# Antibody Fv design against a bacterial resolvase N-terminal domain

Target: MFRAGLYARVSTDDQQTMPLQIRALREYTVRRGWMIALQVKEIGSGASERQLREKLLEAARRREIDVVLVWRLDRWGRSVADLLATLQELEHLGVGFVSLTEALDL

Starting Fv: VH: QVQLQQSGGGSVKPGGSLKLSCSASGFTISNEFMSWVRQTPEKRLEWVASMSYDGYTNYPDTVKGRFTISRDTVKNIVYLQMSSLRSEDTAMYYCVRHESRSDYWGQGTTVTVSS VL: DVLLTQTPLSLPVSLGEQASISCRSSQSLNLFLPKRPIEWYLQKPGQSPKLLIYKNSFRASGVPDRFSGSGSGTDFTLKISRVEAEDLGIYYCFQSVEAPATFGGGTKLEIK

Predicted structure:
Amino acid sequence: MFRAGLYARVSTDDQQTMPLQIRALREYTVRRGWMIALQVKEIGSGASERQLREKLLEAARRREIDVVLVWRLDRWGRSVADLLATLQELEHLGVGFVSLTEALDL
Amino acid sequence: QVQLQQSGGGSVKPGGSLKLSCSASGFTISNEFMSWVRQTPEKRLEWVASMSYDGYTNYPDTVKGRFTISRDTVKNIVYLQMSSLRSEDTAMYYCVRHESRSDYWGQGTTVTVSS
Amino acid sequence: DVLLTQTPLSLPVSLGEQASISCRSSQSLNLFLPKRPIEWYLQKPGQSPKLLIYKNSFRASGVPDRFSGSGSGTDFTLKISRVEAEDLGIYYCFQSVEAPATFGGGTKLEIK
Repeated sequence: MFRAGLYARVSTDDQQTMPLQIRALREYTVRRGWMIALQVKEIGSGASERQLREKLLEAARRREIDVVLVWRLDRWGRSVADLLATLQELEHLGVGFVSLTEALDL
Repeated sequence: QVQLQQSGGGSVKPGGSLKLSCSASGFTISNEFMSWVRQTPEKRLEWVASMSYDGYTNYPDTVKGRFTISRDTVKNIVYLQMSSLRSEDTAMYYCVRHESRSDYWGQGTTVTVSS
Repeated sequence: DVLLTQTPLSLPVSLGEQASISCRSSQSLNLFLPKRPIEWYLQKPGQSPKLLIYKNSFRASGVPDRFSGSGSGTDFTLKISRVEAEDLGIYYCFQSVEAPATFGGGTKLEIK
């Protein structure tokens, strides 16, 4: 069964929007008929380190997920360099990447 | 030890109903992606229902509106309610737990739909 | 729906020989580069199906290294480098990338 890893991130000032982000990611996954293998929720300020995102990258390296799903690219990447490096790693691992609001699928 | 113990199969006439049960032990079904897969007499495999760990369900058009997957998380049982049964629904029905690197299949339950 | 066509339908083989099973999808399953969408199942006589290969090429828990999977686009292959008696049964390919999830028609591996 095709396995999704969900990543949701909000700022400390915007924690109330986390349930909306999670609902959108889950609804997309259900519409596609995919299983949710891992869901990661992270709360942090804009440029802060994404420590819990690493759980998804480790799951990808362990071959436990087939696709990473995010609301927006800026939830995943803290800089252009970070975004490119992590997406290149996912591509190398054969793990897809979906951003709901940019209509970007990899 | 993970086990899926199935029950509730049998013979029924076209238009009839049956409810299949899948009792899980060694894990909690509320944390798992569960599905039902059937095997026809011709040995073809068909996915017929799934339930995500948060309770969302999916069905192929061939059974949508006739089959319902449900669960009792207290008893740790997954169900398949089948209604408006047709002869083409005759199959061995398997309960399945999906994991990232493996899956677990129940022993199968035979459903026969004939006049 | 995605149709998975397996060939051959029946594969007679001698013990110790290599076996090769093909699965072809009716459409591409990697819409946005390079996803590994195919799983392989083995159903031994009198048993439930069991996951053999996931992500095109990775062996499930407890699967011997004589099993290997490959492929891309619409063409996928399962190989058994040296067939043993315990490998006999029906092999199915499977996809769940595009709803509804679908199985191939099966390939029966049997002794000559």

The site on the resolvase combines its N-terminal M1, F2 and R3, the stretch from R26 to I36, the charged patch R62–D66, and G94 and D105. Antibody residues carry HC (heavy chain) or LC (light chain), and unprefixed residues belong to the target. Numbering is sequential along each chain. All structures and changes in binding here are predictions, not measurements. Each candidate is built on and compared with the baseline, the best design so far.

## 1. LC F58L/S96G/A99G

This change is predicted to hurt binding severely. In the baseline, LC F58 lies against R63, LC S96 touches M1 and hydrogen-bonds to the F2 backbone, and LC A99 grazes R32. The candidate has no reliable pose. Two glycines might loosen CDR-L3, but no single substitution can be blamed.

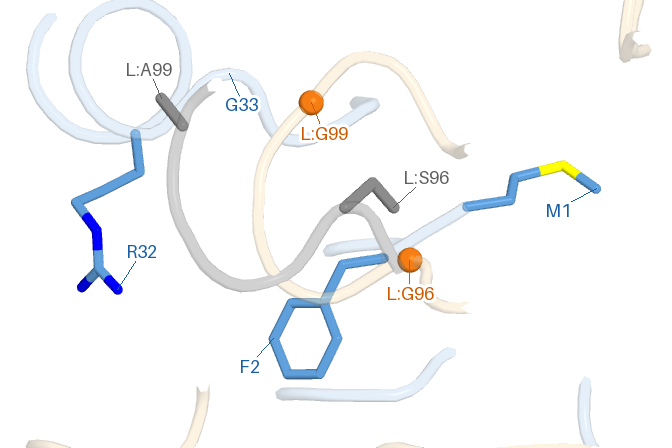
LC S96G and LC A99G near M1, F2, R32 and G33, with old side chains gray, new ones orange and target residues blue. In every panel, a dashed line is a polar contact in that particular model; the discussion ignores those that don't recur across predictions.

## 2. HC S100T

For HC S100T, predicted binding is on a par with the baseline. The CDR-H3 serine contacts E64, hydrogen-bonds to its backbone, and bonds to R3 through its own backbone. Threonine gives up those bonds and rests against R63 and E64, apparently an even trade.

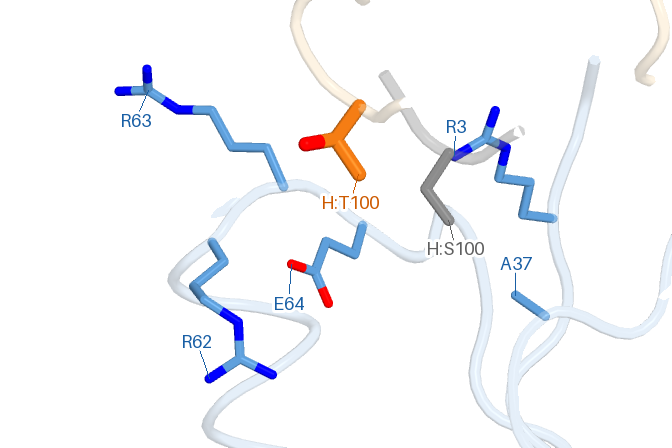
HC S100T with R3, A37, R62, R63 and E64.

## 3. HC Y56L

Introduce HC Y56L and the model shows no real shift in binding. Leucine covers V30 as tyrosine does, while LC K55 gains packing on D66. This hydrophobic contact seems to need neither ring nor hydroxyl.

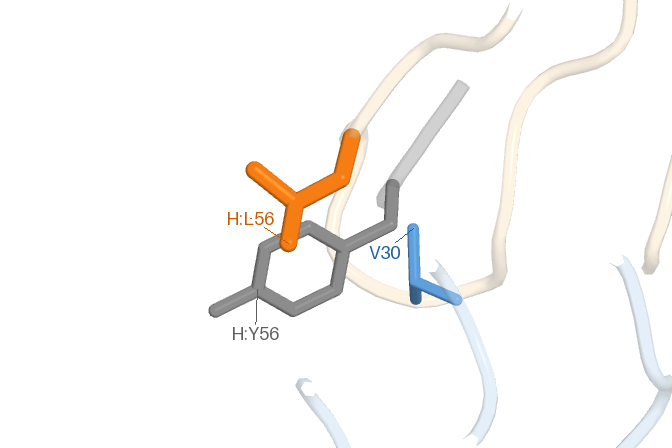
HC Y56L beside V30.

## 4. HC Y56W

In the HC Y56W variant, predicted recognition of the target roughly equals the baseline's. The larger ring also sits on V30 and finds no new partner, which suggests that extra bulk adds little here.

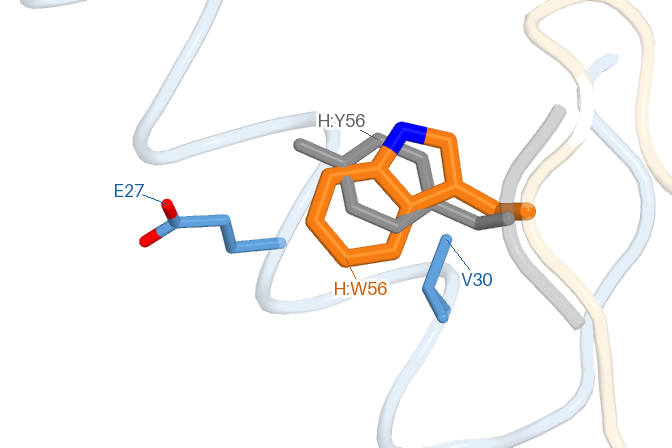
HC Y56W with E27 and V30.

## 5. LC E39F

The LC E39F change is expected to hurt binding. The glutamate hydrogen-bonds to the backbone of M1, which a phenyl ring cannot do. The target's N-terminus probably prefers a polar partner here, though the candidate yields no dependable pose to confirm it.

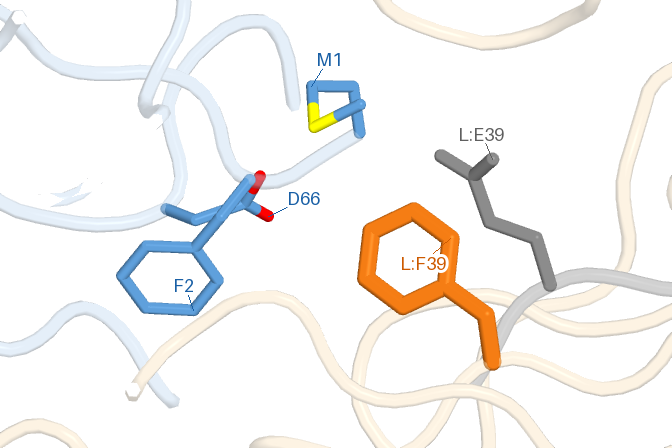
LC E39F near M1, F2 and D66.

## 6. HC N58F/LC F32Y/LC F94L

For this combination, the computed result is a loss of binding relative to the baseline. Beforehand, HC N58 hydrogen-bonds to the V30 backbone, LC F32 meets D105, and LC F94 lies against M1. The candidate cannot be placed with confidence, so the cause remains open.

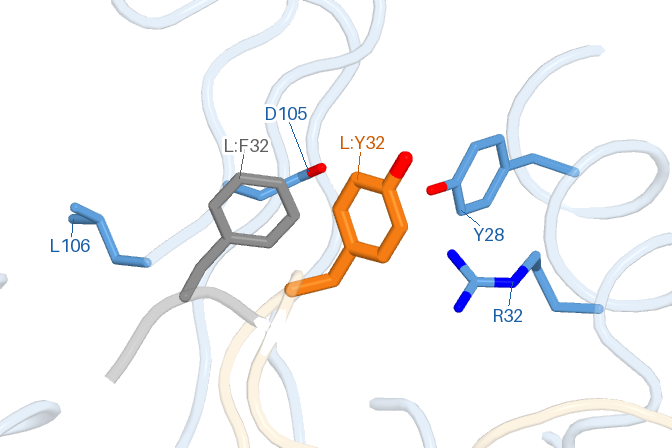
LC F32Y, laid onto the earlier design's pose, with Y28, R32, D105 and L106.

## 7. LC V97F

Introduce LC V97F and predicted binding improves. Valine in CDR-L3 touches F2 and bonds through its backbone to W34. Phenylalanine keeps both interactions, adds packing against W34, and makes a backbone hydrogen bond to R32. LC P37 also comes against F2. The ring probably suits the aromatic surface of F2 and W34 better than the short valine does. This candidate becomes the baseline.

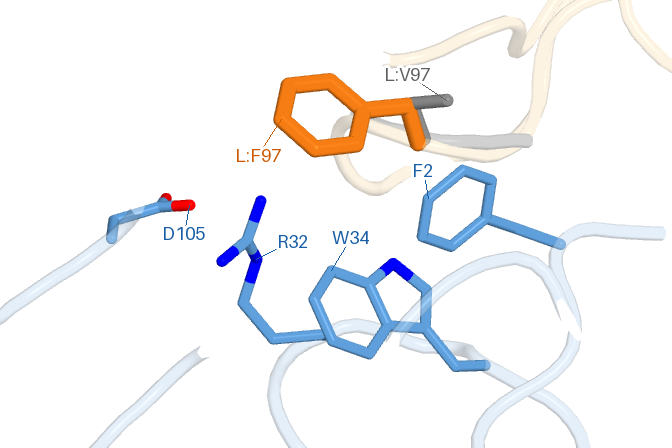
LC V97F with F2, R32, W34 and D105.

## 8. LC L33F/F58W/S96T

In this variant, modelled recognition is far poorer than in the baseline. All three side chains grow at existing contacts: LC L33 on E91 and L106, LC F58 on R63, and LC S96 on M1 and F2. Crowding is possible but unconfirmed, as no trustworthy pose emerges. Like candidate 1, it alters LC 58 and LC 96 together, so their effects cannot be separated.

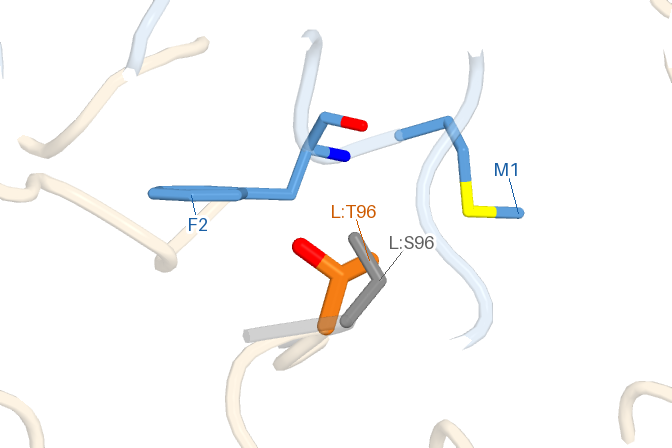
LC S96T, laid onto the earlier design's pose, with M1 and F2.

## 9. HC F33I

The HC F33I change is predicted to hurt binding. The CDR-H1 phenylalanine spans M1 and M35, whereas isoleucine leaves M1 and touches R3, M35 and A37. HC R101 loses its bond to the R62 backbone, LC L33 leaves E91, and LC P37 leaves F2. In this setting, the new contacts apparently fail to repay those losses.

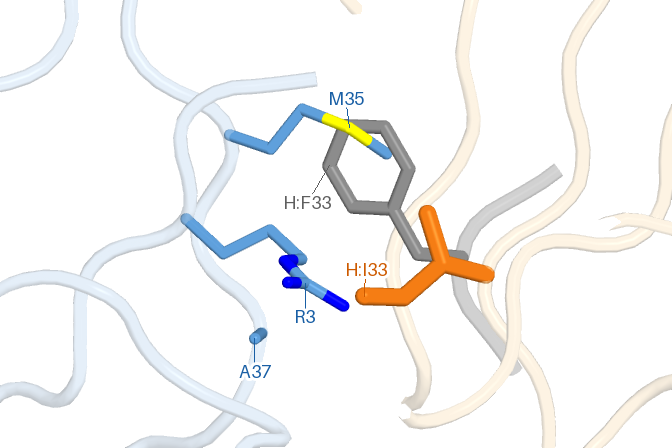
HC F33I with R3, M35 and A37, the old binder laid onto the new pose.

## 10. HC S52Q/HC N58D/LC S96M

Predicted binding for this trio comes out level with the baseline, although the pose shifts. HC S52 only brushes V30, while glutamine reaches I36 and bonds to the W34 backbone. Aspartate at HC 58 trades the V30 backbone bond for packing on V30 and R31. Methionine at LC 96 gives up M1 and F2 and bonds through its backbone to W34. CDR-H3 loses bonds to R3 and R62 but gains one to M1, so gains and losses seem to cancel.

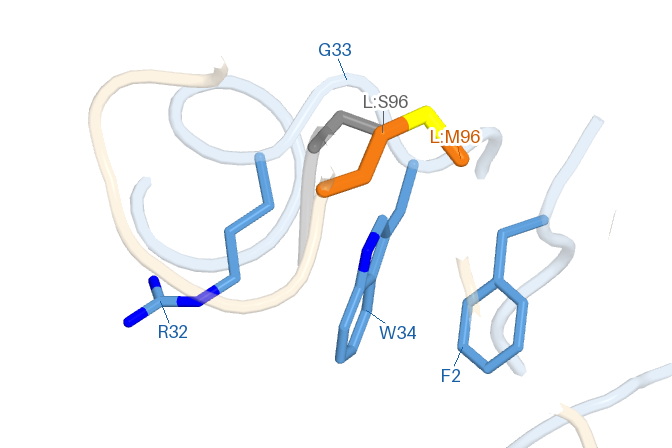
LC S96M with F2, R32, G33 and W34, the old binder laid onto the new pose.

## 11. HC N58L

Introduce HC N58L and expected binding stays about the same. Leucine cannot keep the asparagine's hydrogen bond to the V30 backbone and settles against G33, while HC H98 picks up M35. That bond looks replaceable in this baseline.

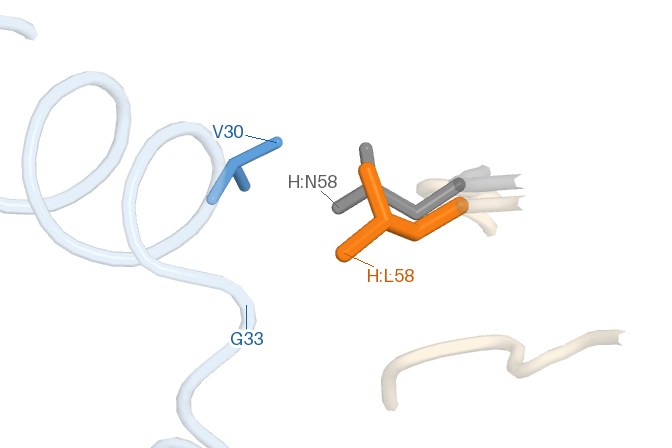
HC N58L with V30 and G33.

## 12. HC S100L/LC K55D/LC E98W

In this variant, predicted recognition falls below the baseline's. LC K55, though close to the positive R3, forms a salt bridge with D66, lies against R63 and bonds to the G94 backbone. Aspartate loses these interactions and puts a negative charge beside D66. Tryptophan at LC 98 replaces the R32 salt bridge with packing. Leucine at HC 100 loses the E64 backbone bond but adds contact with A37. Spoiled charge pairing is the likeliest cause, though no substitution is isolated.

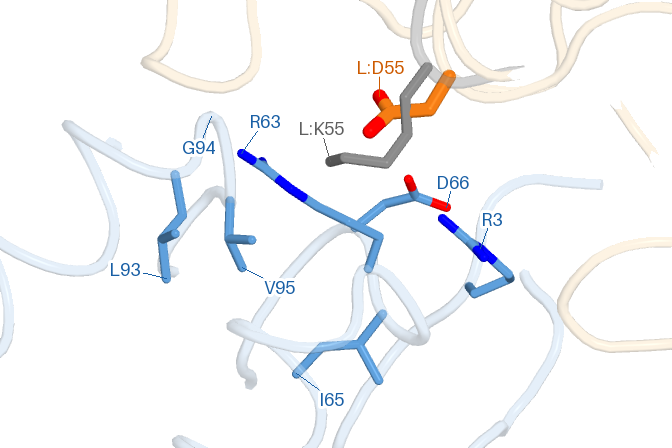
LC K55D with R3, R63, D66, G94 and neighboring target residues.

## 13. LC F32G/P34I/I38L

This CDR-L1 change is predicted to be neutral for binding. LC F32 only skims D105 and L106 in this baseline, so glycine probably gives up little. Isoleucine at LC 34 touches G96 where proline touches E91, and neither side chain at LC 38 engages the target steadily. New heavy-chain packing on V30 and M35 may offset lost contacts with R62 and E91.

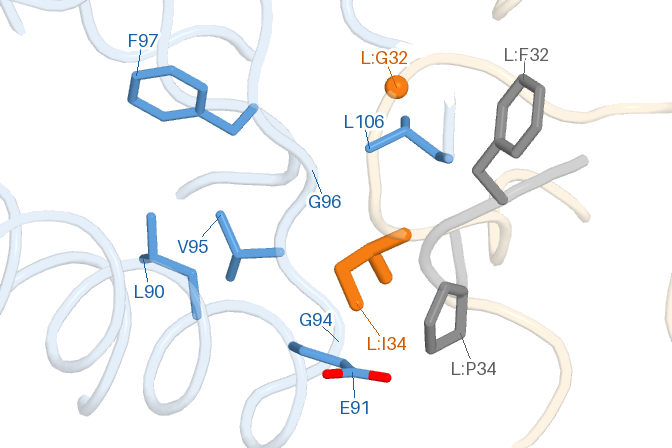
LC P34I and LC F32G with E91, G96, L106 and neighboring target residues.

## 14. HC F33V

For HC F33V, the computed result is a large loss of binding relative to the baseline. Valine keeps M35 but reaches neither M1, as phenylalanine does, nor R3 and A37, as isoleucine does. CDR-H3 also loses hydrogen bonds to R3 and R62. The side chain is probably too short for this surface.

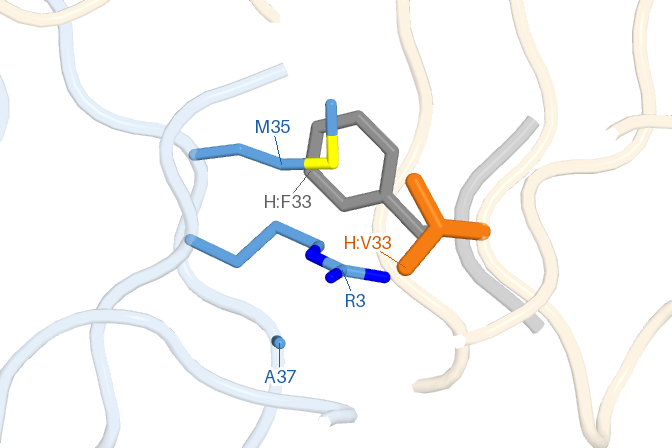
HC F33V with R3, M35 and A37, the old binder laid onto the new pose.

## 15. HC F33I/HC Y53V/LC A99H

Introduce these substitutions and predicted binding improves greatly. Isoleucine at HC 33 again exchanges M1 for R3 and A37 while keeping M35. Valine at HC 53 surrenders the tyrosine's hydrogen bond and packing with R26, but pairs backbone to backbone with I36 and packs against I36 and A37. Nearby, HC S52 bonds to the I36 backbone and HC S50 meets M35. LC A99 only grazes R31 and R32, whereas histidine rests on G33 and makes a backbone-to-backbone bond with R32. The HC S100 bond to R3 and the LC R36 contact with G94 are lost.

Smaller side chains may let CDR-H2 lie closer along M35–A37. Because HC F33I alone is unfavorable, the gain appears to depend on one or both of its companions. All three carry forward as the new baseline.

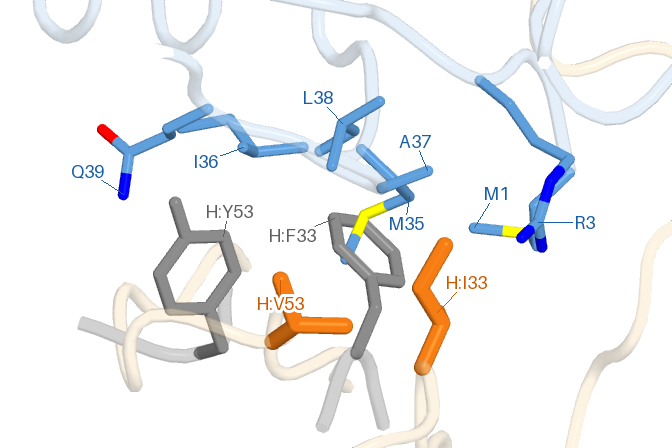
HC F33I and HC Y53V with M1, R3 and the stretch from M35 to Q39.

## 16. HC N58L/LC P37V/LC I38L

In this variant, modelled recognition is poorer than in the baseline. Leucine at HC 58 swaps the V30 backbone bond for contact with G33 and M35. Valine at LC 37 stays on F2, like proline, and LC 38 still has no steady partner. The heavy chain gains packing on M1, but HC S100 leaves R3 and LC L31 leaves W34 and L106. Both leucines appear in earlier neutral candidates, so losing the proline's rigidity is a suspect, though the baseline has also changed.

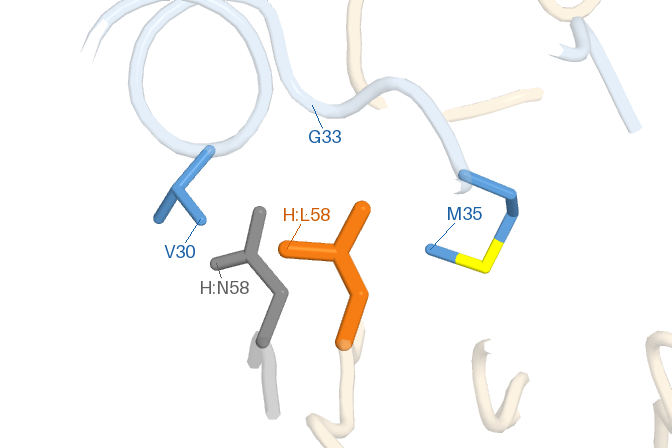
HC N58L with V30, G33 and M35.

## The best design and what the target wants

Candidate 15 is the best overall, carrying HC F33I/Y53V and LC V97F/A99H. It is predicted to bind far better than the starting Fv, with moderate confidence in the modelled interface.

Final Fv: VH: QVQLQQSGGGSVKPGGSLKLSCSASGFTISNEIMSWVRQTPEKRLEWVASMSVDGYTNYPDTVKGRFTISRDTVKNIVYLQMSSLRSEDTAMYYCVRHESRSDYWGQGTTVTVSS VL: DVLLTQTPLSLPVSLGEQASISCRSSQSLNLFLPKRPIEWYLQKPGQSPKLLIYKNSFRASGVPDRFSGSGSGTDFTLKISRVEAEDLGIYYCFQSFEHPATFGGGTKLEIK

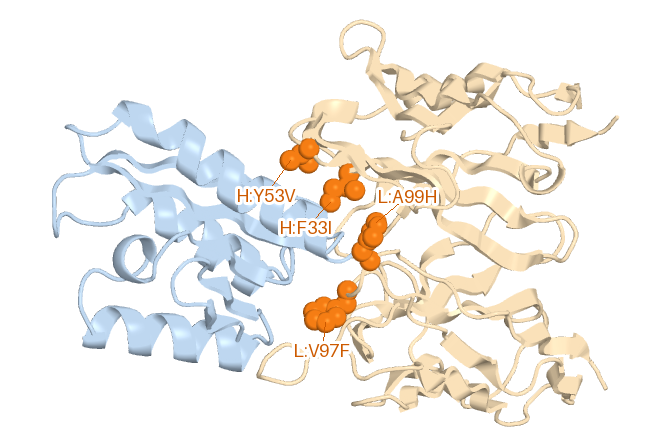
The final complex, with the target pale blue, the binder pale orange and side chains that differ from the start as orange spheres.

The predictions favor an aromatic residue at LC 97 against F2 and W34, the only gain traced to a single substitution. They also favor backbone pairing with R32 and I36, seen with isoleucine at HC 33, valine at HC 53 and histidine at LC 99, which should be kept as a set.

Around that core, the favored design retains a polar LC E39 at the M1 backbone, LC F94 and LC S96 against M1, and LC F58 on R63. Its charges complement the target's: LC K55 with D66, LC E98 with R32, and HC D54 with R26. HC 56 accepts varied hydrophobic side chains over V30, and HC 100 tolerates threonine.

The predictions argue against phenylalanine at LC 39, shrinking HC 33 on its own and, less certainly, an acid facing D66 or changing LC 58 and LC 96 together.